Designing a minibinder against a putative restriction endonuclease domain-containing protein from Nocardioidaceae

Target sequence: MEALQRIPMSWEEYLATPEHPRHEWVDGVVVVNPDPVWRHQRTARKLANAFDAVPGLFGSTSGNIRLPGNRVRIPDAYATTKPEGLFVDQPVLVVEVLSASTRSEDLLRKPPEYAAAGIEQFWIVDPEHRTLEVHRSVEGRWELLVRLDDATPSGDLAIGDHGTAHIDLLDLLDG

Starting binder: SEEKIERLIAKMELVDEVSPALEDDEEKRRMIDRQYRVAREYIFYGIPMDEETLEELVRMAERILEEYLRRQR

Here is the predicted structure of the unmutated complex.
């Protein structure tokens, strides 16, 4: 068992690093996340594709999201209206696909950070419990809008005023 | 308090590290699931956390970690 590797690093040192194998930077500390398995990567990619299909939105995986409070996070997927540059400052939404090694980071550390940044939606996919949750930001907190699960496995999910994304949970998790 | 919440999160990070080794323990898996469900109400959804609940969450994490360490011996 291995704790996430944490390496003190100034902002200038972080920018100068010649390699970026999925490193987040949190208030002067690089957090090294384990590489995701193929299934996890595929789930994130399918969501990015679903967002990309919404007119005016651009979906992708592994973006560098610059947040207030000296933070760079790398969500599993995101959608933005401004798909240019090394850093994305204000994505419309971010997605975390849960795994055992990152569950506390995704559920306990990142949510206040994303809400404080004014990100409109936060999507949580839990492959273990086979759910997808969509949350909207309300006054610095998250409010659940929609849950997909085995009983309700698909839907057209609103992304605020940007449009809708069609999600089929069985395809997302098993396809 | 923020200090105690930070301590709770740090302990749950340690629980993340050992949870794969506890997959064959259905009782511990249910304890971990319950711990995250309760912690999400306070931290994710922003419901205020009272001291008693915070202390219970810390004790739950400590129990899980102690069981893991006992198995390693």
């Amino acid at each position: 068992m291995e704790a996430l590797q944490r390496i003190p690093m100034s902002w200038e040192e972080y920018l100068a690093t010649p390699e970026h194998p999925r490193h987040e930077w949190v208030d002067g500390v690089v957090v090294v996340n384990p590489d995701p398995v193929w299934r996890h990567q595929r789930t994130a990619r399918k969501l990015a594709n679903a967002f990309d299909a919404v007119p005016g939105l651009f979906g992708s995986t592994s973006g560098n999201i610059r947040l207030p409070g000296n933070r760079v996070r790398i969500p599993d997927a995101y959608a933005t209206t401004k798909p240019e540059g090394l850093f994305v400052d204000q994505p419309v939404l971010v997605v975390e696909v849960l795994s055992a090694s990152t569950r506390s980071e995704d559920l306990l550390r990142k949510p206040p950070e994303y809400a404080a940044a004014g990100i409109e939606q936060f999507w949580i996919v839990d492959p273990e419990h086979r759910t997808l949750e969509v949350h909207r930001s309300v006054e610095g907190r998250w409010e659940l809008l929609v849950r997909l699960d085995d009983a309700t496995p698909s839907g057209d999910l609103a992304i605020g005023d940007h449009g809708t994304a069609h999600i089929d949970l069985l395809d997302l998790l098993d396809g | 308090s923020e200090e105690k919440i930070e301590r709770l999160i740090a302990k749950m990070e340690l629980v993340d590290e050992v949870s794969p080794a506890l997959e064959d323990d259905e009782e511990k898996r249910r304890m971990i699931d319950r711990q995250y469900r309760v912690a999400r109400e306070y931290i994710f959804y922003g419901i205020p956390m009272d001291e008693e609940t915070l202390e219970e969450l810390v004790r739950m994490a400590e129990r899980i970690l102690e069981e893991y360490l006992r198995r390693q011996r």

All structures and outcomes here are computed predictions, unverified by experiment.

Problem: The first mutant combines binder swaps p.Ile9Leu, p.Asp33Glu, p.Tyr45Glu and p.Tyr68Phe. Ile9 meets target Leu108 and Arg109, Asp33 and Tyr45 hydrogen-bond to target His129 and His135 respectively, and Tyr68 touches target Met1. Would I regret ordering it?

Solution: Probably; predicted binding worsens, so the start remains the working design. Three replacements keep their partners, but Glu45 loses target His135. That ring contact may matter, though no swap is isolated.

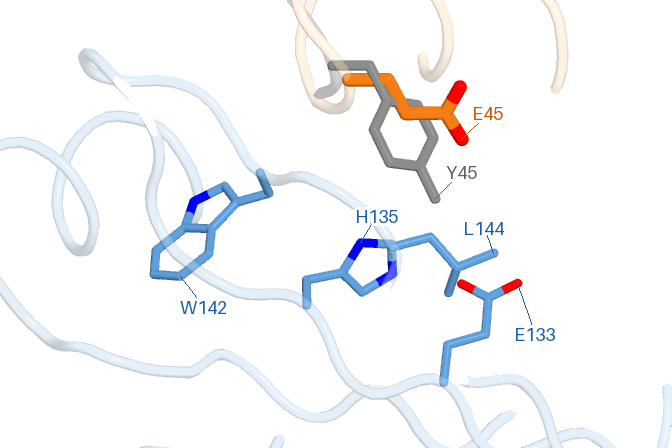
Binder p.Tyr45Glu near target His135 and Trp142, with the old side chain gray, the new orange and target residues blue. These views use one predicted model apiece and draw its polar contacts as dashes; some don't hold up in repeat predictions, and the text doesn't count them.

Problem: Binder Arg29, in helix 2, has no lasting target contact. Could p.Arg29Met boost predicted affinity?

Solution: No, it likely stays level, and the swap is left out. Met29 finds no partner either, suggesting that this position contributes little.

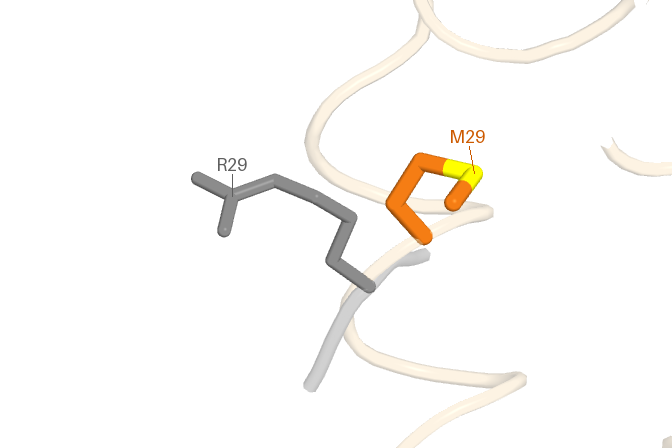
Binder p.Arg29Met, with no target residue close enough to draw.

Problem: Binder Asp16, in helix 1, hydrogen-bonds to target Ser104, while binder Tyr68 touches target Met1. Explain what p.Asp16Trp with p.Tyr68Ile does.

Solution: The pair impairs predicted binding and is dropped. Trp16 spreads over target Arg103, Ser104, Leu107 and Leu108 without the hydrogen bonds, and Ile68 loses contact. Bulk may substitute poorly for polar bonds, but either swap could be responsible.

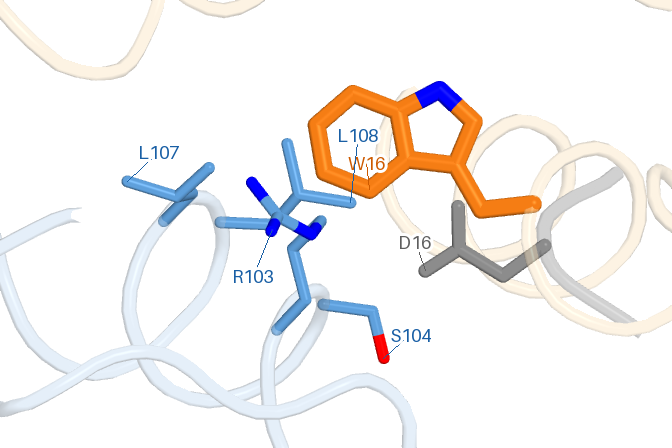
Binder p.Asp16Trp near target Arg103, Ser104, Leu107 and Leu108, with the old binder laid onto the new pose.

Problem: Binder Glu17 meets target Glu2 and Ala3. Binder Tyr36 lies against target Arg103, Ser104, Leu107 and Leu108, while binder Arg29 and Arg73 lack steady partners. Do p.Glu17Val, p.Arg29Met, p.Tyr36Phe and p.Arg73Gln together reduce predicted affinity?

Solution: No, they raise it in the model, and this becomes the working design. Val17 keeps both neighbors, Phe36 keeps target Arg103 and Ser104, and binder Asp16 gains a salt bridge to Arg103. Removing an acid beside target Glu2 may help, but the credit belongs to the set.

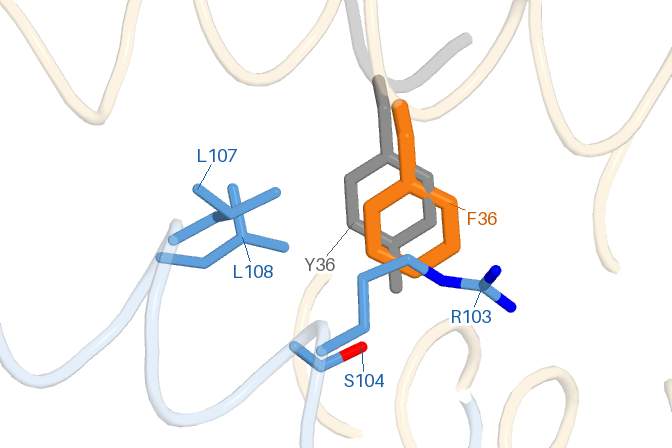
Binder p.Tyr36Phe beside target Arg103, Ser104, Leu107 and Leu108.

Problem: Binder Arg40, in helix 2, touches target Leu107 and forms a salt bridge with target Glu133. Quick sanity check on p.Arg40His: gain, loss, or wash?

Solution: A large predicted loss, so Arg40 stays. His40 keeps the leucine contact but not the bridge, probably because histidine is shorter and mostly uncharged.

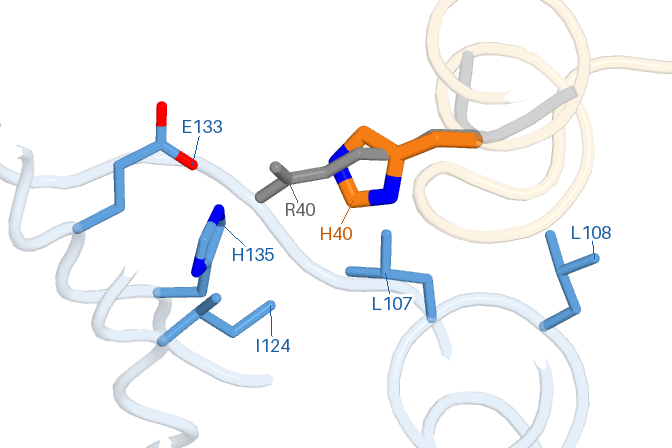
Binder p.Arg40His near target Leu107, Glu133 and His135.

Problem: Binder Glu6, early in helix 1, forms a salt bridge with target Arg109. Is p.Glu6Trp an order I'd regret?

Solution: Very likely; predicted binding is far worse, and Glu6 stays. Trp6 rests against the arginine but cannot balance its charge, which seems to matter more than contact alone.

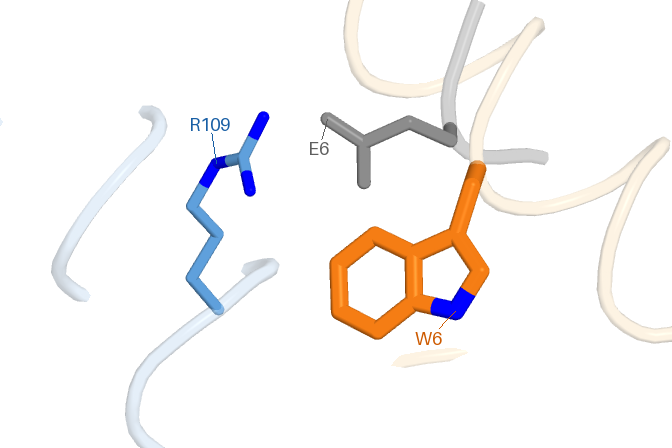
Binder p.Glu6Trp beside target Arg109.

Problem: Binder Glu13, in helix 1, bridges target Arg6 and Arg109 while lying near target Glu105. Could p.Glu13Arg strengthen predicted binding?

Solution: No, it likely weakens it greatly, so Glu13 is kept. Arg13 pairs with target Glu105 but faces both arginines with a like charge. The patch appears to favor an acid overall.

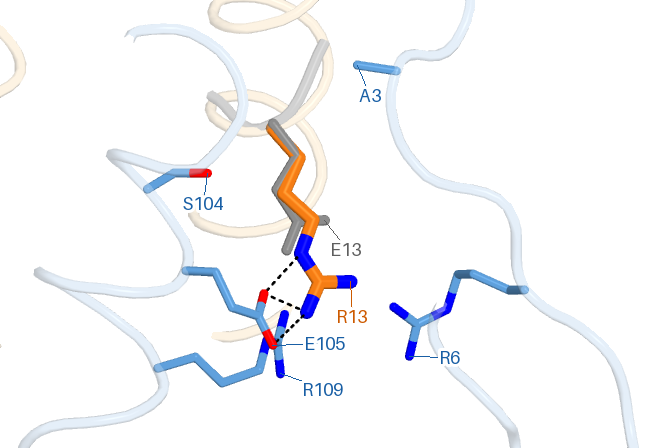
Binder p.Glu13Arg among target Arg6, Glu105 and Arg109.

Problem: Binder Phe44, ending helix 2, sits against target Leu107, Pro111, Phe122, Ile124, His135 and Trp142. Explain the effect of p.Phe44Met.

Solution: It enhances predicted binding and joins the working design. Met44 keeps these neighbors except Leu107 and adds a backbone-to-backbone hydrogen bond with target Trp142, while binder Ile43 reaches target Pro112. The helix end may settle better into this largely hydrophobic pocket, though the contacts leave the cause uncertain.

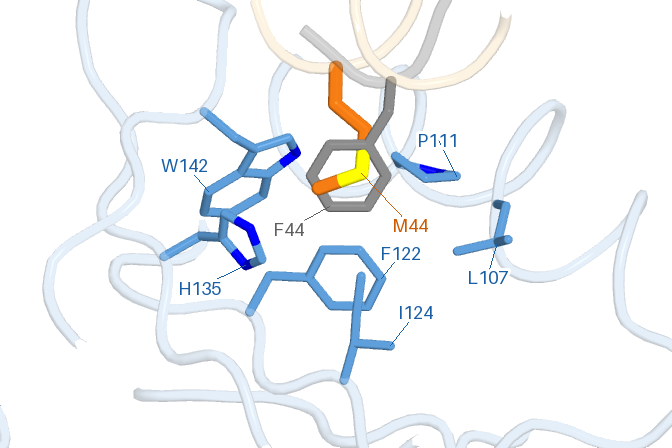
Binder p.Phe44Met among target Pro111, Phe122, Ile124, His135 and Trp142.

Problem: Binder Tyr45 hydrogen-bonds to target His135 and leans on both it and target Trp142. Does p.Tyr45Trp reduce predicted affinity?

Solution: Yes, the modelled affinity falls, so Tyr45 stays. Trp45 makes the same contacts, which therefore do not explain the decline.

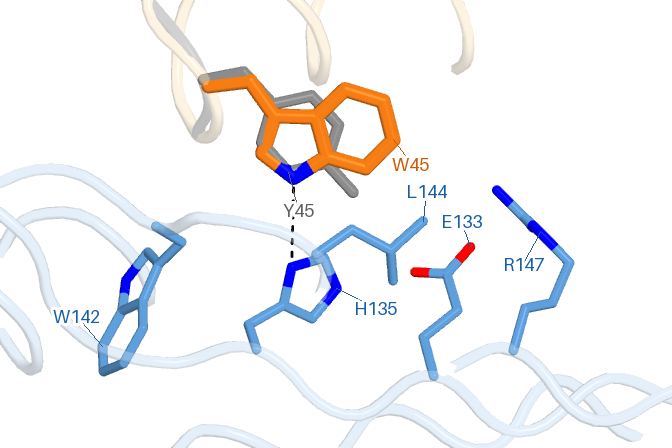
Binder p.Tyr45Trp near target His135, Trp142 and Leu144.

Problem: Binder Ala10 only grazes target Arg109, as binder Ala39 does target Leu108. A quick check on p.Ala10Arg with p.Ala39Leu: gain, loss, or wash?

Solution: A predicted gain, and both enter the working design. Leu39 now nestles against target Leu108, while Arg10 brings a like charge near target Arg109. The added hydrophobic contact is the more plausible cause, but neither swap is tested alone.

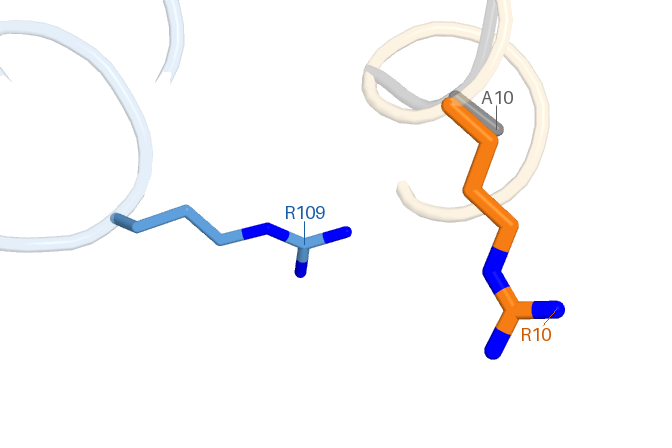
Binder p.Ala10Arg beside target Arg109.

Problem: Binder Met44 occupies the pocket of target Pro111, Phe122, Ile124, His135 and Trp142. Would I regret ordering p.Met44Leu?

Solution: Not really; predicted binding is about the same, and Met44 stays. Leu44 loses target Phe122 and Ile124 but keeps the rest, including the backbone bond to Trp142. Filling the whole pocket seems unnecessary.

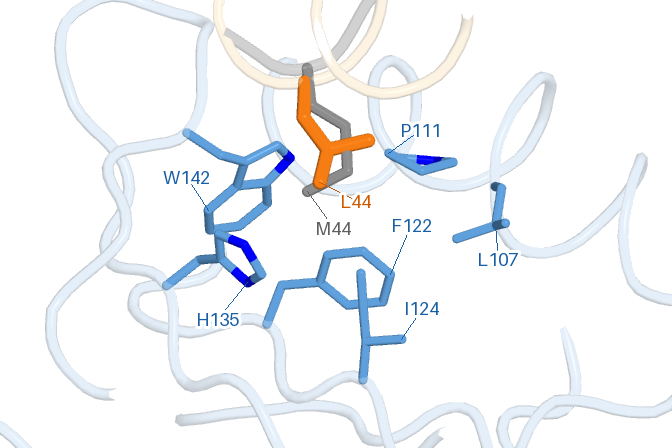
Binder p.Met44Leu near target Pro111, His135 and Trp142.

Problem: Binder Glu13 bridges target Arg6 and Arg109, and binder Asp16 bonds to target Ser104. Binder Met29 skims target Glu128, and binder Met44 fills its pocket. Could p.Glu13Val, p.Asp16Gln, p.Met29Arg and p.Met44Phe boost predicted affinity?

Solution: No, they likely cut it sharply, and none is kept. Gln16 adds hydrogen bonds to the target backbone, Arg29 pairs with target Glu128, and Phe44 retains the backbone bond to target Trp142. Val13, however, forfeits both salt bridges. That is a plausible cause, as is undoing the earlier gain at position 44.

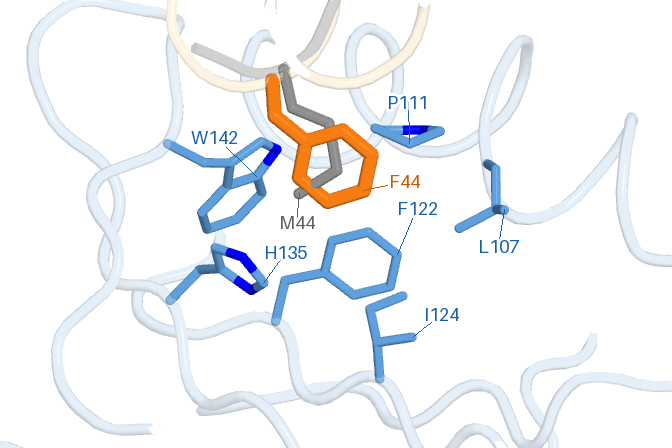
Binder p.Met44Phe among target Leu107, Pro111, Phe122 and Trp142.

Problem: Binder Glu6 pairs with target Arg109, and binder Phe36 covers target Arg103, Ser104, Leu107 and Leu108. Binder Tyr42 brushes target Arg141, and binder Tyr68 meets target Met1. Explain what p.Glu6Gln, p.Phe36Pro, p.Tyr42Phe and p.Tyr68His do together.

Solution: They severely impair predicted binding and are discarded. Gln6 offers only a hydrogen bond, Pro36 keeps just target Arg103 and Leu108, and Phe42 and His68 lose contact. The missing charge and a helix-disrupting proline could both contribute.

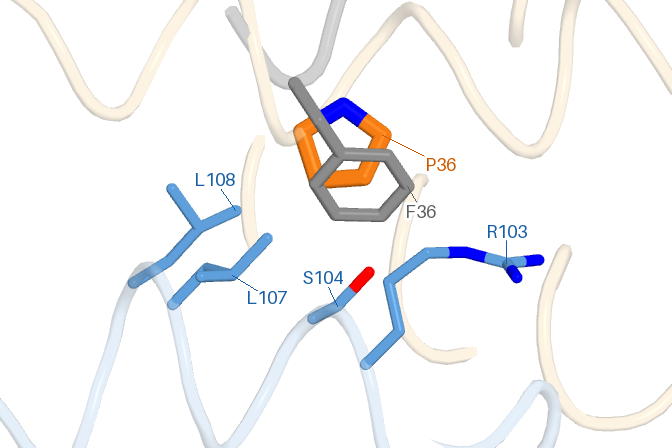
Binder p.Phe36Pro near target Arg103, Ser104, Leu107 and Leu108.

Problem: Binder Met44 lies in the pocket between target Pro111 and Trp142. Does p.Met44Trp lower predicted affinity?

Solution: No, the model leaves it about level, and Met44 remains. Trp44 keeps every contact and also reaches target Leu107, hydrogen-bonding to its backbone. The pocket apparently accepts several sizes without rewarding extra bulk.

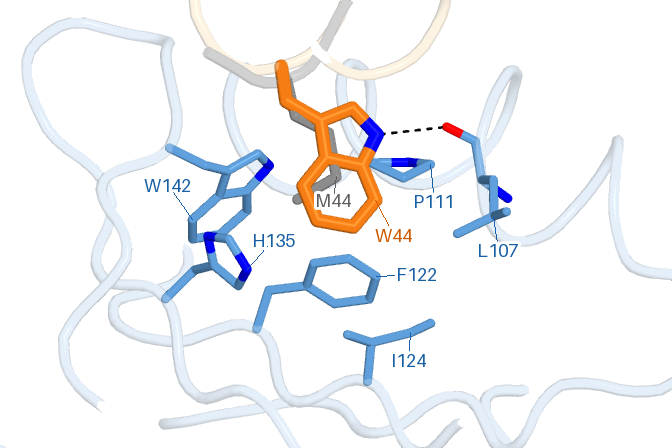
Binder p.Met44Trp among target Leu107, Pro111, Phe122 and Trp142.

Problem: Binder Arg10 and Glu13 neighbor target Arg109, with Glu13 bridging it and target Arg6. Binder Asp16 bonds to target Ser104, and binder Phe36 covers that serine and target Arg103, Leu107 and Leu108. Are p.Arg10Ala, p.Glu13Ile, p.Asp16Ala and p.Phe36Gln a gain, loss, or wash?

Solution: A large predicted loss, leaving the working design unchanged. Ala10 and Ala16 make scant contact, Ile13 forms no salt bridges, and Gln36 trades the leucines for hydrogen bonds to target Arg103 and Ser104. Several losses probably add up.

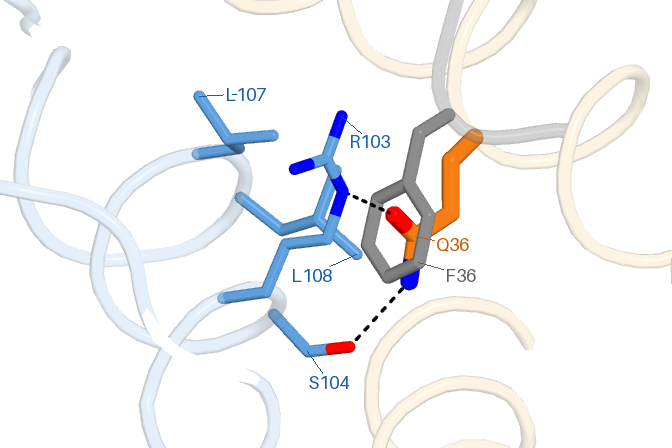
Binder p.Phe36Gln beside target Arg103, Ser104, Leu107 and Leu108.

Problem: Binder Glu13 pairs with target Arg6 and Arg109, and binder Arg40 with target Glu133. Binder Ser19 grazes target Ala100, and binder Ile43 meets target Leu108 and Pro112. Would I regret ordering p.Glu13Lys, p.Ser19Trp, p.Arg40Glu and p.Ile43Gln together?

Solution: Very likely; predicted binding is far worse, and the mutant is dropped. The model cannot place it reliably, so its contacts are unknown. Reversing two paired charges is a reasonable suspect.

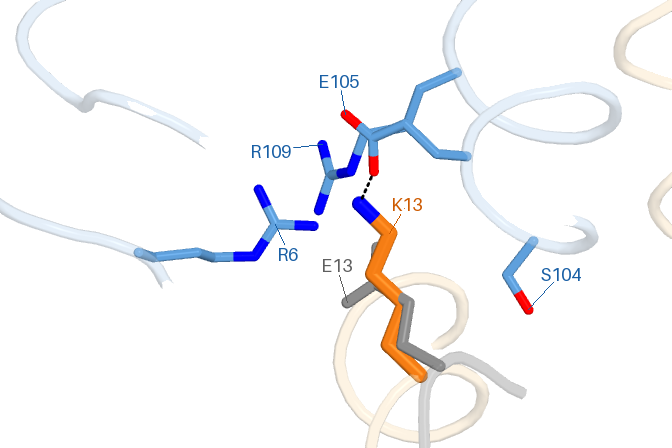
Binder p.Glu13Lys with target Arg6, Ser104, Glu105 and Arg109.

Problem: Binder Met12 rests on target Leu108 and bonds through its backbone to target Ser104, while binder Glu13 bridges target Arg6 and Arg109. Could p.Met12Ile with p.Glu13Thr boost predicted affinity?

Solution: No, it likely falls steeply, and neither is kept. Ile12 hardly reaches target Leu108, and Thr13 touches target Ser104 instead of the arginines. Both lost contacts may matter, and these beta-branched residues also suit helices less well.

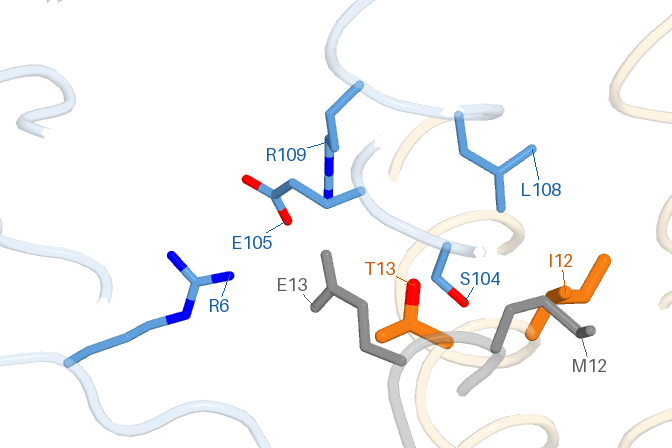
Binder p.Glu13Thr and p.Met12Ile near target Arg6, Ser104, Leu108 and Arg109.

Problem: Binder Met12 contacts target Ser104 and Leu108, and binder Gly46, in the loop after helix 2, skims target Arg141. Explain what p.Met12Ala with p.Gly46Ser does.

Solution: The pair greatly impairs predicted binding and is set aside. Ala12 only brushes its partners, while Ser46 remains marginal. Methionine's lost reach is a likely cause, though the loop may also need glycine's flexibility.

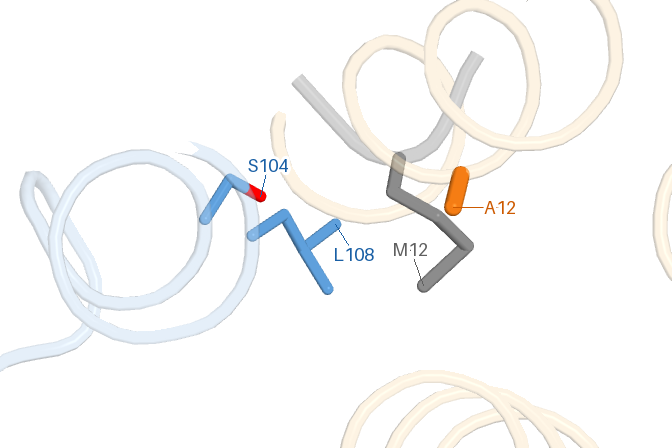
Binder p.Met12Ala near target Ser104 and Leu108.

The best design is predicted to bind far better than the start, with a confidently modelled interface. It carries p.Ala10Arg, p.Glu17Val, p.Arg29Met, p.Tyr36Phe, p.Ala39Leu, p.Phe44Met and p.Arg73Gln.

Final binder: SEEKIERLIRKMELVDVVSPALEDDEEKMRMIDRQFRVLREYIMYGIPMDEETLEELVRMAERILEEYLRRQQ

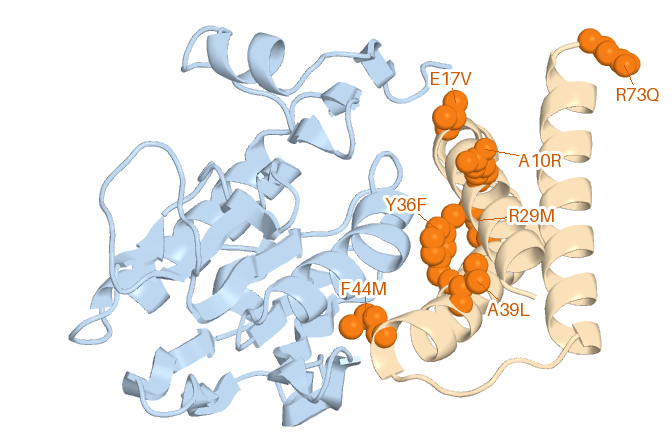
The final complex, with the target pale blue, the binder pale orange and side chains that differ from the start as orange spheres.

The predictions favor a binder that surrounds hydrophobic contacts with matched charges. The clearest needs are acids at binder positions 6 and 13, facing target Arg109 and Arg6, and arginine at 40, facing target Glu133. Binder position 44 suits methionine, with leucine or tryptophan about equal, and 45 suits tyrosine against target His135.

On evidence from combined swaps and modelled contacts, the predictions also favor binder Met12, Phe36, Leu39 and Ile43 around target Leu108, and binder Asp16 at target Ser104. They argue against removing or reversing the paired charges, shrinking the side chains around target Leu108, putting proline in helix 2, or assuming that more contacts mean a better design.